The starting design was a nanobody that rested all three CDRs on a patch of loops and strands in its target, a bacterial DUF427 domain-containing protein. All structures and binding effects described here were computed, not measured.

Target sequence: MEPLGRVTAHPSGVTLEKRYRAVWNGAVVAESTDTVVVDGNHYFPLAGVRMENLRASTSHTTCYWKGEASYYDVVVGDRVNKDAAWYYPDPSPAAARIKDRVAFWHGVKVESAEPSAK

Starting nanobody: QVQLVESVGGLVQPGDSLRLSCAASGPTFSGIGIAWFRQVPGKEREFVSHISPAGYTRYADSVEGRFTISRDSAKRTVYLQMNTLAPEDTAAYYCAAPGPGPSYLERAEWYESWGQGTLVTVSS

Predicted starting complex, target first:
């Protein structure tokens, strides 16, 4: 267990949790302050994913230590990004931390949600 | 992005051992798996071994039982211990770190960061 989450200090000295979002074709398809990072990929909890922008895919791949990945297409308006999201519905024990989480690639940009808002 | 630097390889005799290291610099190491690939001139890069962030390992059939991959998080380094070397192990060896996506670990195109490569020559 990482008993304490990462503490991200703000320049003003106020502690903030980093917010990340996944953006494609002008839409935010996922957003959360509770991503898990594995191999540089942010895995978003389901509560932070806009499921109306995801469509089940029949694609599968297998990783020897994470298990079998399933995919979603990412759909925004009339545009479809095939297999642009993946998840492990039954991950191996070594990857238990990413169960019930979704990651994005293939042109879906994952970025900090704290740009120049101020 | 992570930067990777392999140790100096060498010229060895058949049956010898050699240990390569891959030092990683950049923002994170502990959450990233690392692979070794090798390449003979004129051929595609061939998968050799991978170690997951949690320490699980995978080997190509041609090296399993002879090579051992390990990692040291404190030194941010991955090692490839190569035992019982044979002339067919002669190649440039590269360490690699994955890019975005659900990596098919044994395919070179899924890796984004690469070391400069180091030559291992086993006398024939």
């Amino acid at each position: 267990m990482e008993p304490l989450g990462r503490v991200t200090a703000h320049p003003s000295g106020v502690t903030l949790e980093k917010r990340y979002r996944a953006v494609w074709n002008g839409a935010v398809v996922a957003e959360s302050t509770d991503t898990v990072v594995v191999d540089g990929n942010h895995y978003f909890p389901l509560a932070g994913v806009r499921m109306e922008n995801l469509r089940a895919s029949t694609s599968h791949t297998t990783c020897y230590w994470k298990g079998e990945a399933s995919y979603y297409d990412v759909v925004v308006g009339d545009r479809v990004n095939k297999d642009a999201a993946w998840y492990y519905p039954d991950p191996s024990p070594a990857a238990a931390r990413i169960k019930d989480r979704v990651a994005f690639w293939h042109g879906v940009k994952v970025e900090s949600a704290e740009p120049s808002a101020k | 992005q992570v930067q990777l630097v392999e140790s100096v390889g060498g010229l060895v005799q058949p049956g010898d051992s050699l240990r390569l290291s891959c030092a990683a610099s950049g923002p994170t190491f502990s959450g990233i798996g690392i692979a070794w690939f090798r390449q003979v001139p004129g051929k595609e890069r061939e998968f050799v071994s991978h170690i997951s962030p949690a320490g699980y390992t995978r080997y190509a059939d041609s090296v399993e039982g002879r090579f051992t991959i390990s990692r040291d998080s404190a030194k941010r380094t991955v090692y490839l211990q190569m035992n019982t070397l044979a002339p067919e192990d002669t190649a440039a060896y590269y360490c690699a770190a994955p890019g975005p996506g659900p990596s098919y670990l044994e395919r070179a195109e899924w890796y984004e960061s690469w070391g400069q490569g180091t030559l291992v020559t086993v006398s024939s």

Numbering runs sequentially along each chain and follows no antibody scheme. In CDR1, Gly31, Ile32 and Gly33 gathered around the target's Asp39. CDR2 covered the target's Tyr64 and Trp65 using His50, Ser52, Pro53, Tyr56 and Arg58. In CDR3, the Gly101 backbone hydrogen-bonded to target Asn41, Pro102 lay against target Tyr71, Trp86 and Trp105, and Tyr104 met target Thr61.

The first step changed the nanobody's proline 53 to methionine and leucine 105 to lysine. The proline had touched target Trp65, and the leucine target Cys63 and Tyr64. Predicted binding was weaker. Met53 kept its contact and also reached target Val38, but Lys105 found no stable partner, so the packing lost there was the likelier cost.

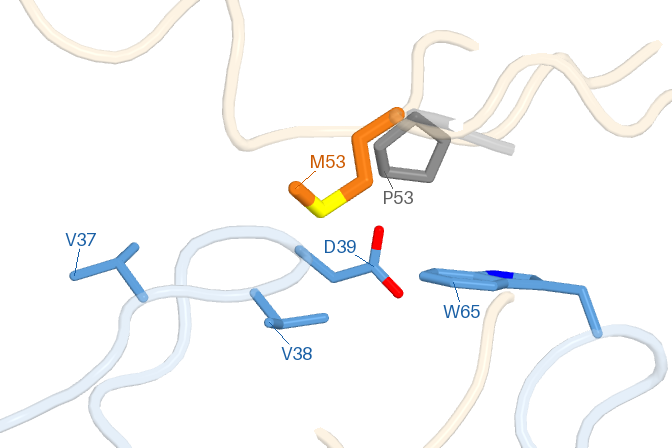
Proline 53 to methionine near target Val38 and Trp65, with the old side chain gray, the new one orange and target residues blue. These views use one predicted model apiece and draw its polar contacts as dashes; the text goes by what most predictions agree on, which may be fewer bonds.

Step two took isoleucine 51 to phenylalanine and serine 52 to glycine. Ile51 had only grazed target Tyr64, whereas Ser52 had made a backbone hydrogen bond to it and leaned on target Trp65. The predicted effect was negative. Phe51 stayed peripheral and Gly52 lost both interactions, suggesting that the serine helped seat CDR2.

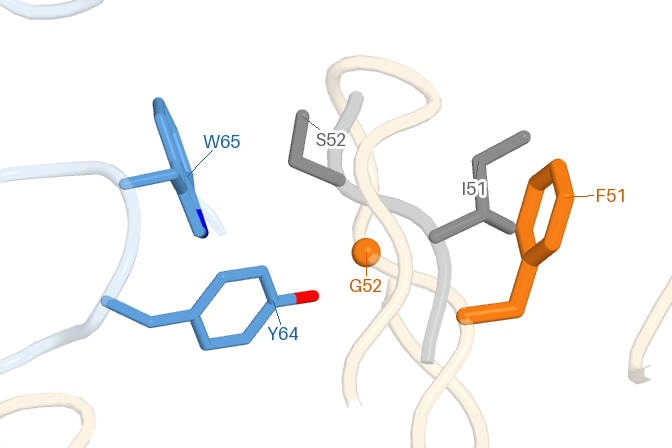
Serine 52 to glycine and isoleucine 51 to phenylalanine, with target Tyr64 and Trp65.

Next came glycine 33 to arginine and tyrosine 56 to leucine. The Gly33 backbone had bonded to target Asp39, while Tyr56 had engaged target Tyr64, Trp65 and Ala94. Predicted binding was far weaker. The complex could not be modelled reliably, so crowding at position 33 and loss of the aromatic ring remained conjectures.

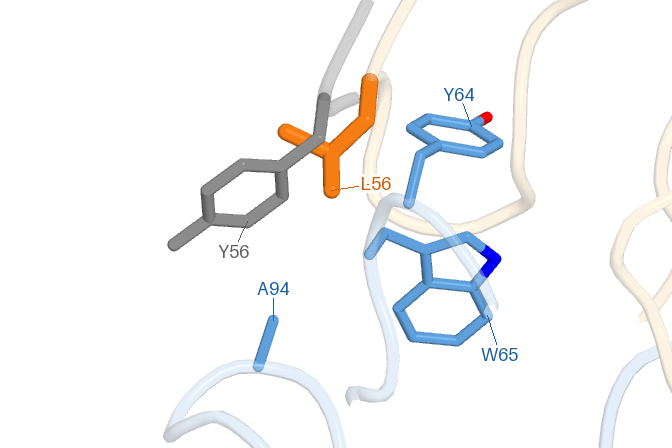
Tyrosine 56 to leucine beside target Tyr64, Trp65 and Ala94.

In step four, isoleucine 32 went to leucine and glycine 101 to threonine, at the contacts with target Asp39 and Asn41 respectively. The pair weakened predicted binding. Both interactions survived, and the contacts offered no explanation.

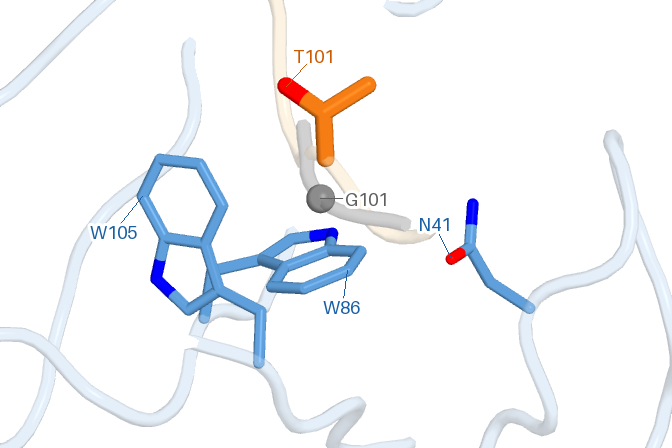
Glycine 101 to threonine among target Asn41, Trp86 and Trp105.

Step five changed isoleucine 51 to valine, at the fringe of target Tyr64, and proline 53 to leucine, against target Trp65. Predicted binding was essentially unchanged, and the starting design remained the incumbent. Val51 stayed marginal. Leu53, like methionine before it, reached target Val38, a contact that apparently added little.

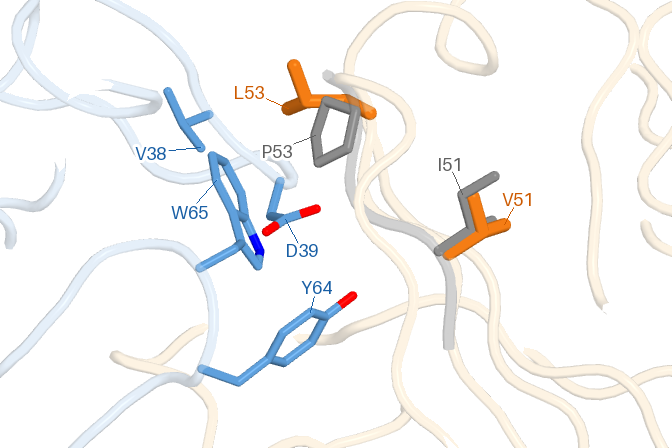
Proline 53 to leucine and isoleucine 51 to valine, with target Val38, Tyr64 and Trp65.

Step six changed proline 100 to histidine and serine 103 to aspartate. The proline had brushed target Asn41 and Trp105, and the serine had lacked a consistent partner. Predicted binding was stronger, and this design became the incumbent. His100 hydrogen-bonded to the backbone of target Phe104 and lay against target Trp105, which the nanobody's Trp110 no longer touched. Asp103 formed a salt bridge with target Lys66, bonded to target Tyr88 and met target Cys63, although it sat near the like charge of target Asp39. Two underused positions had acquired polar partners, and either could have supplied the gain.

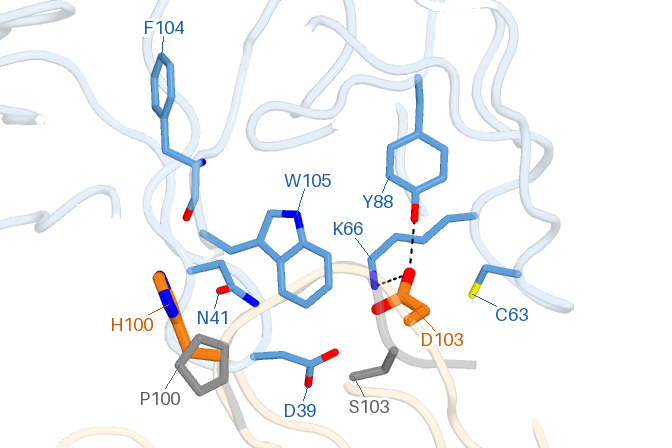
Serine 103 to aspartate and proline 100 to histidine, with target Lys66, Tyr88, Phe104 and Trp105.

On that background, step seven took glycine 31 to tryptophan and arginine 58 to valine. Gly31 had shared a backbone-to-backbone hydrogen bond with target Asp39, and Arg58 had rested on target Tyr64. The predicted effect was strongly negative. Both contacts persisted, and Trp31 even reached target Arg97, so the cause was not evident. Position 31 may need the backbone freedom of glycine.

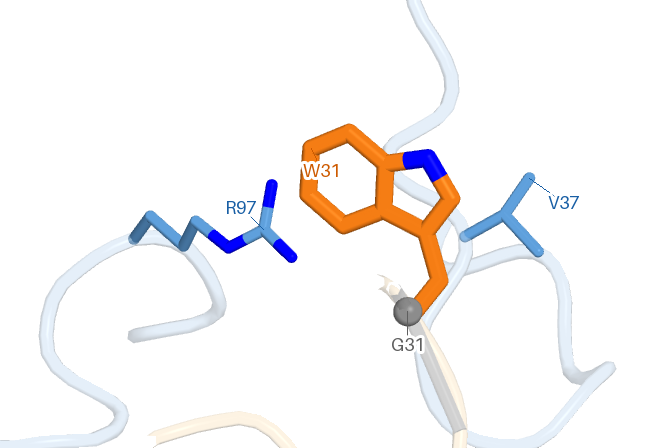
Glycine 31 to tryptophan near target Val37 and Arg97.

Step eight combined glycine 31 to leucine, at the bond to target Asp39, with histidine 100 to proline, at target Phe104 and Trp105. Binding was predicted to be weaker than the incumbent's. Leu31 added a backbone bond to target Gly40, but Pro100 gave up the histidine's hydrogen bond and close packing, and the nanobody's Pro98 left target Asp39. Those losses plausibly outweighed the addition.

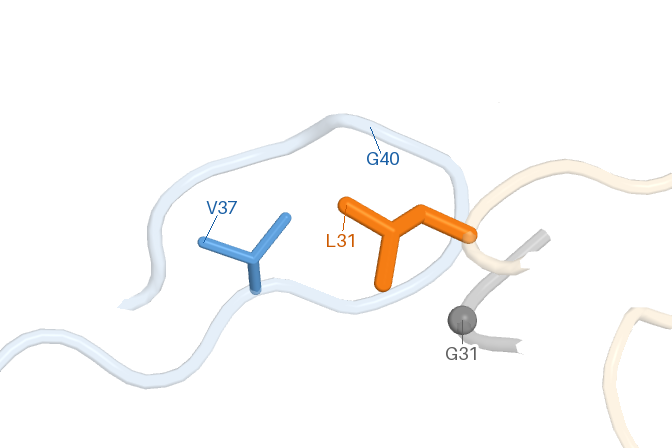
Glycine 31 to leucine near target Val37 and Gly40.

The ninth step changed glycine 33 to alanine, beside target Asp39, and aspartate 103 to proline, at target Cys63, Lys66 and Tyr88. Predicted binding weakened sharply. Ala33 kept its backbone bond, while Pro103 retained only the contact with target Cys63. Lost polar interactions, a stiffened CDR3 or the extra methyl at position 33 could each have contributed.

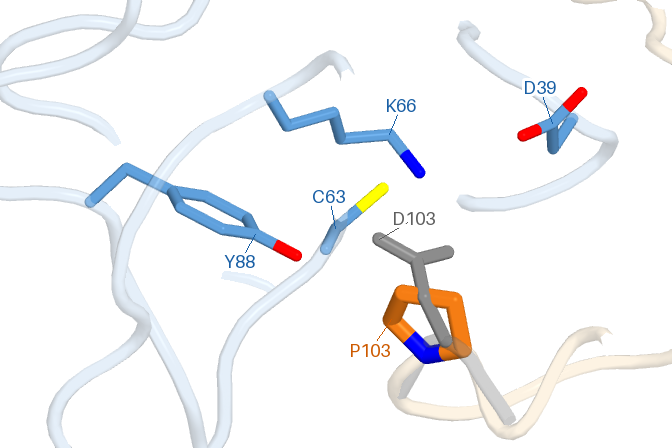
Aspartate 103 to proline, with target Cys63, Lys66 and Tyr88.

Step ten altered the same contacts, taking glycine 33 to valine and aspartate 103 to glycine. Again the predicted effect was large and negative. No dependable binding geometry emerged. All three replacements of Gly33 had accompanied steep declines, hinting at little room there, though none was tested alone.

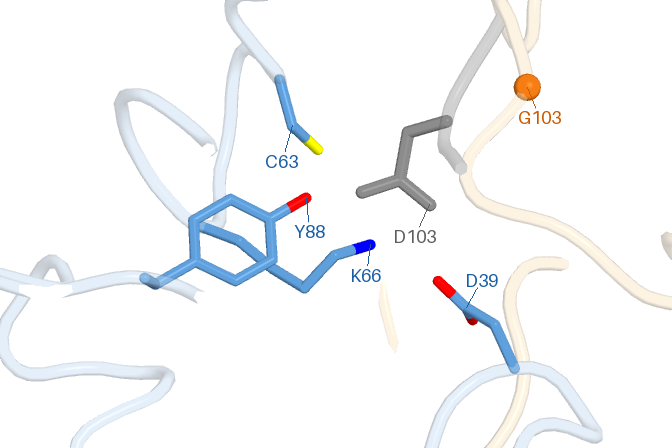
Aspartate 103 to glycine, with target Asp39, Cys63, Lys66 and Tyr88.

Step eleven changed aspartate 103 to glutamate, at the salt bridge to target Lys66, and leucine 105 to valine, against target Tyr64. Predicted binding held about level, and the incumbent stayed. Glu103 kept the bridge without the bond to target Tyr88. Val105 still touched target Tyr64, though the nanobody's Ser52 lost its backbone bond there. Neither hydrogen bond therefore seemed essential.

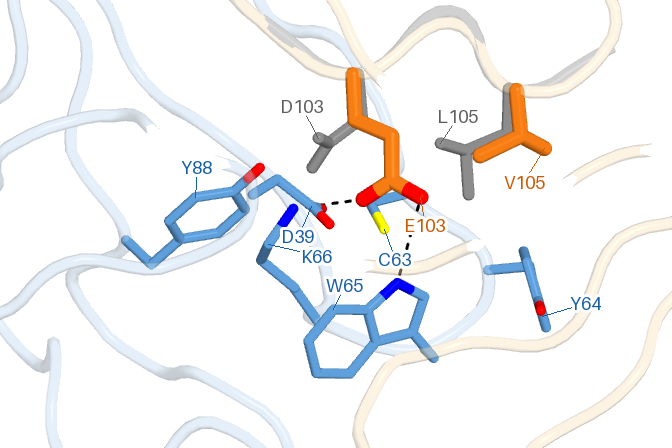
Aspartate 103 to glutamate and leucine 105 to valine, with target Tyr64, Lys66 and Tyr88.

In step twelve, isoleucine 51 went to tyrosine and serine 52 to isoleucine. The former had skimmed target Tyr64, and the latter had engaged both it and target Trp65. Much weaker predicted binding followed. The nanobody could not be placed with confidence; perhaps the added bulk disrupted the fit of CDR2 around those rings.

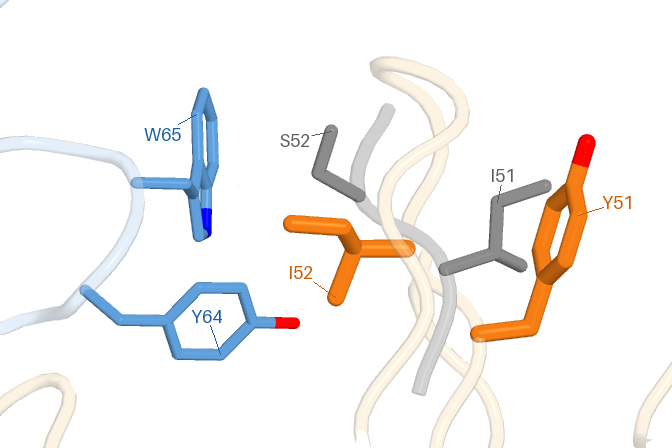
Serine 52 to isoleucine and isoleucine 51 to tyrosine, with target Tyr64 and Trp65.

Step thirteen took arginine 58 to tryptophan, against target Tyr64, and histidine 100 to aspartate, at target Phe104 and Trp105. The predicted effect was heavily negative. Trp58 maintained its contact, but Asp100, like proline, lost the hydrogen bond and hardly reached the target. That fitted a useful role for histidine, although both replacements of Arg58 had also coincided with large losses.

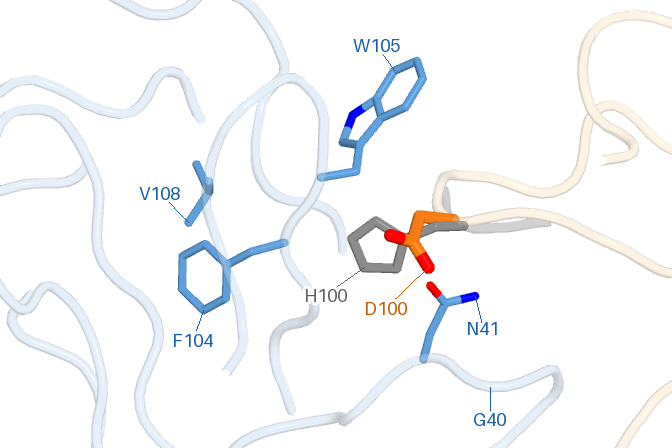
Histidine 100 to aspartate, with target Gly40, Asn41, Phe104 and Trp105.

Step fourteen changed aspartate 103 to serine and leucine 105 to glutamate. The aspartate had engaged target Cys63, Lys66 and Tyr88, and the leucine target Tyr64. Predicted binding strengthened, and both substitutions passed into the new incumbent. Ser103 held target Lys66 through a hydrogen bond. Glu105 still lay against target Tyr64 and added a hydrogen bond to target Trp65, despite approaching the negative charge of target Asp39. The nanobody's Ser52 lost its backbone bond. Glutamate probably suited the site because its methylenes could pack on one ring while its carboxylate accepted a bond from the other, though its contribution was not isolated.

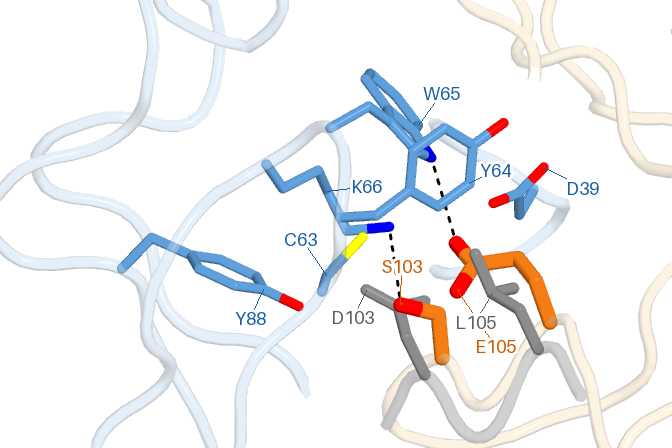
Aspartate 103 to serine and leucine 105 to glutamate, with target Asp39, Tyr64, Trp65 and Lys66.

Step fifteen changed glycine 31 to lysine and tryptophan 110 to phenylalanine. Both had contacted target Asp39 in the incumbent, the glycine through its backbone and the tryptophan by packing. This pair made predicted binding far weaker. Lys31 kept the backbone bond but gained no salt bridge, and the smaller Phe110 had no lasting contact. Losing either the glycine or the larger ring could have been responsible.

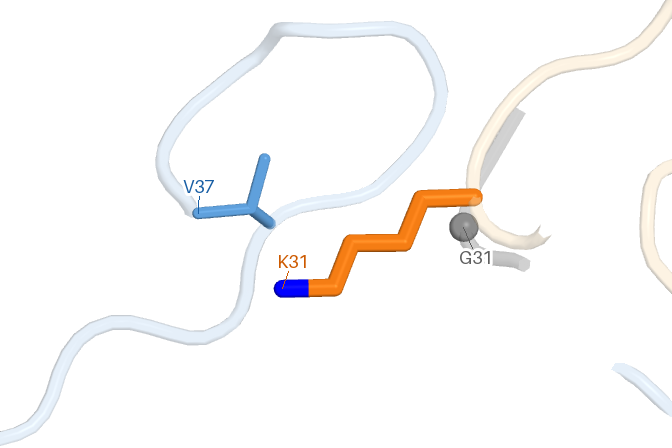
Glycine 31 to lysine near target Val37.

The best design overall came from step fourteen, with a confidently modelled interface and stronger predicted binding than the start. It carried proline 100 to histidine and leucine 105 to glutamate, position 103 having returned to serine.

Final nanobody: QVQLVESVGGLVQPGDSLRLSCAASGPTFSGIGIAWFRQVPGKEREFVSHISPAGYTRYADSVEGRFTISRDSAKRTVYLQMNTLAPEDTAAYYCAAPGHGPSYEERAEWYESWGQGTLVTVSS

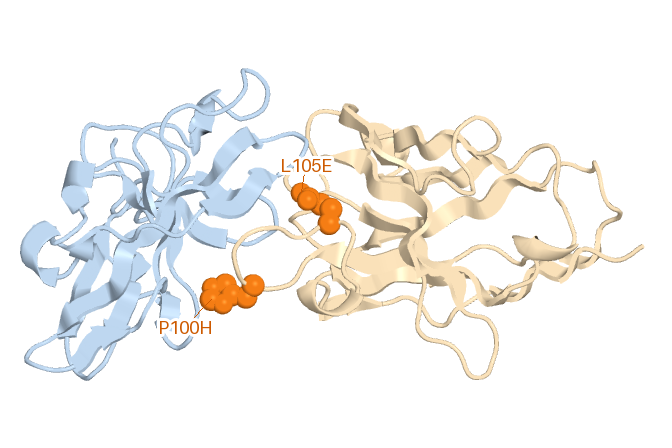
The whole final complex, with the target pale blue, the nanobody pale orange and the side chains of proline 100 to histidine and leucine 105 to glutamate as orange spheres.

Against this target, the predictions favored a CDR3 that combined packing with hydrogen bonds: histidine at 100 for target Phe104 and Trp105, glutamate at 105 for target Tyr64 and Trp65, and serine or an acidic residue at 103 for target Lys66. Elsewhere they favored keeping the nanobody's Gly31, Gly33 and Trp110 beside target Asp39, and its small Ser52, aromatic Tyr56 and long Arg58 around target Tyr64 and Trp65. The nanobody's His50, Pro102 and Tyr104 also carried the interface but were never varied. Because substitutions came in pairs, each preference remained an inference. With that caution, the predictions argued against added bulk at nanobody positions 31, 33 and 52, proline or aspartate at 100, proline or glycine at 103, and lysine at 105.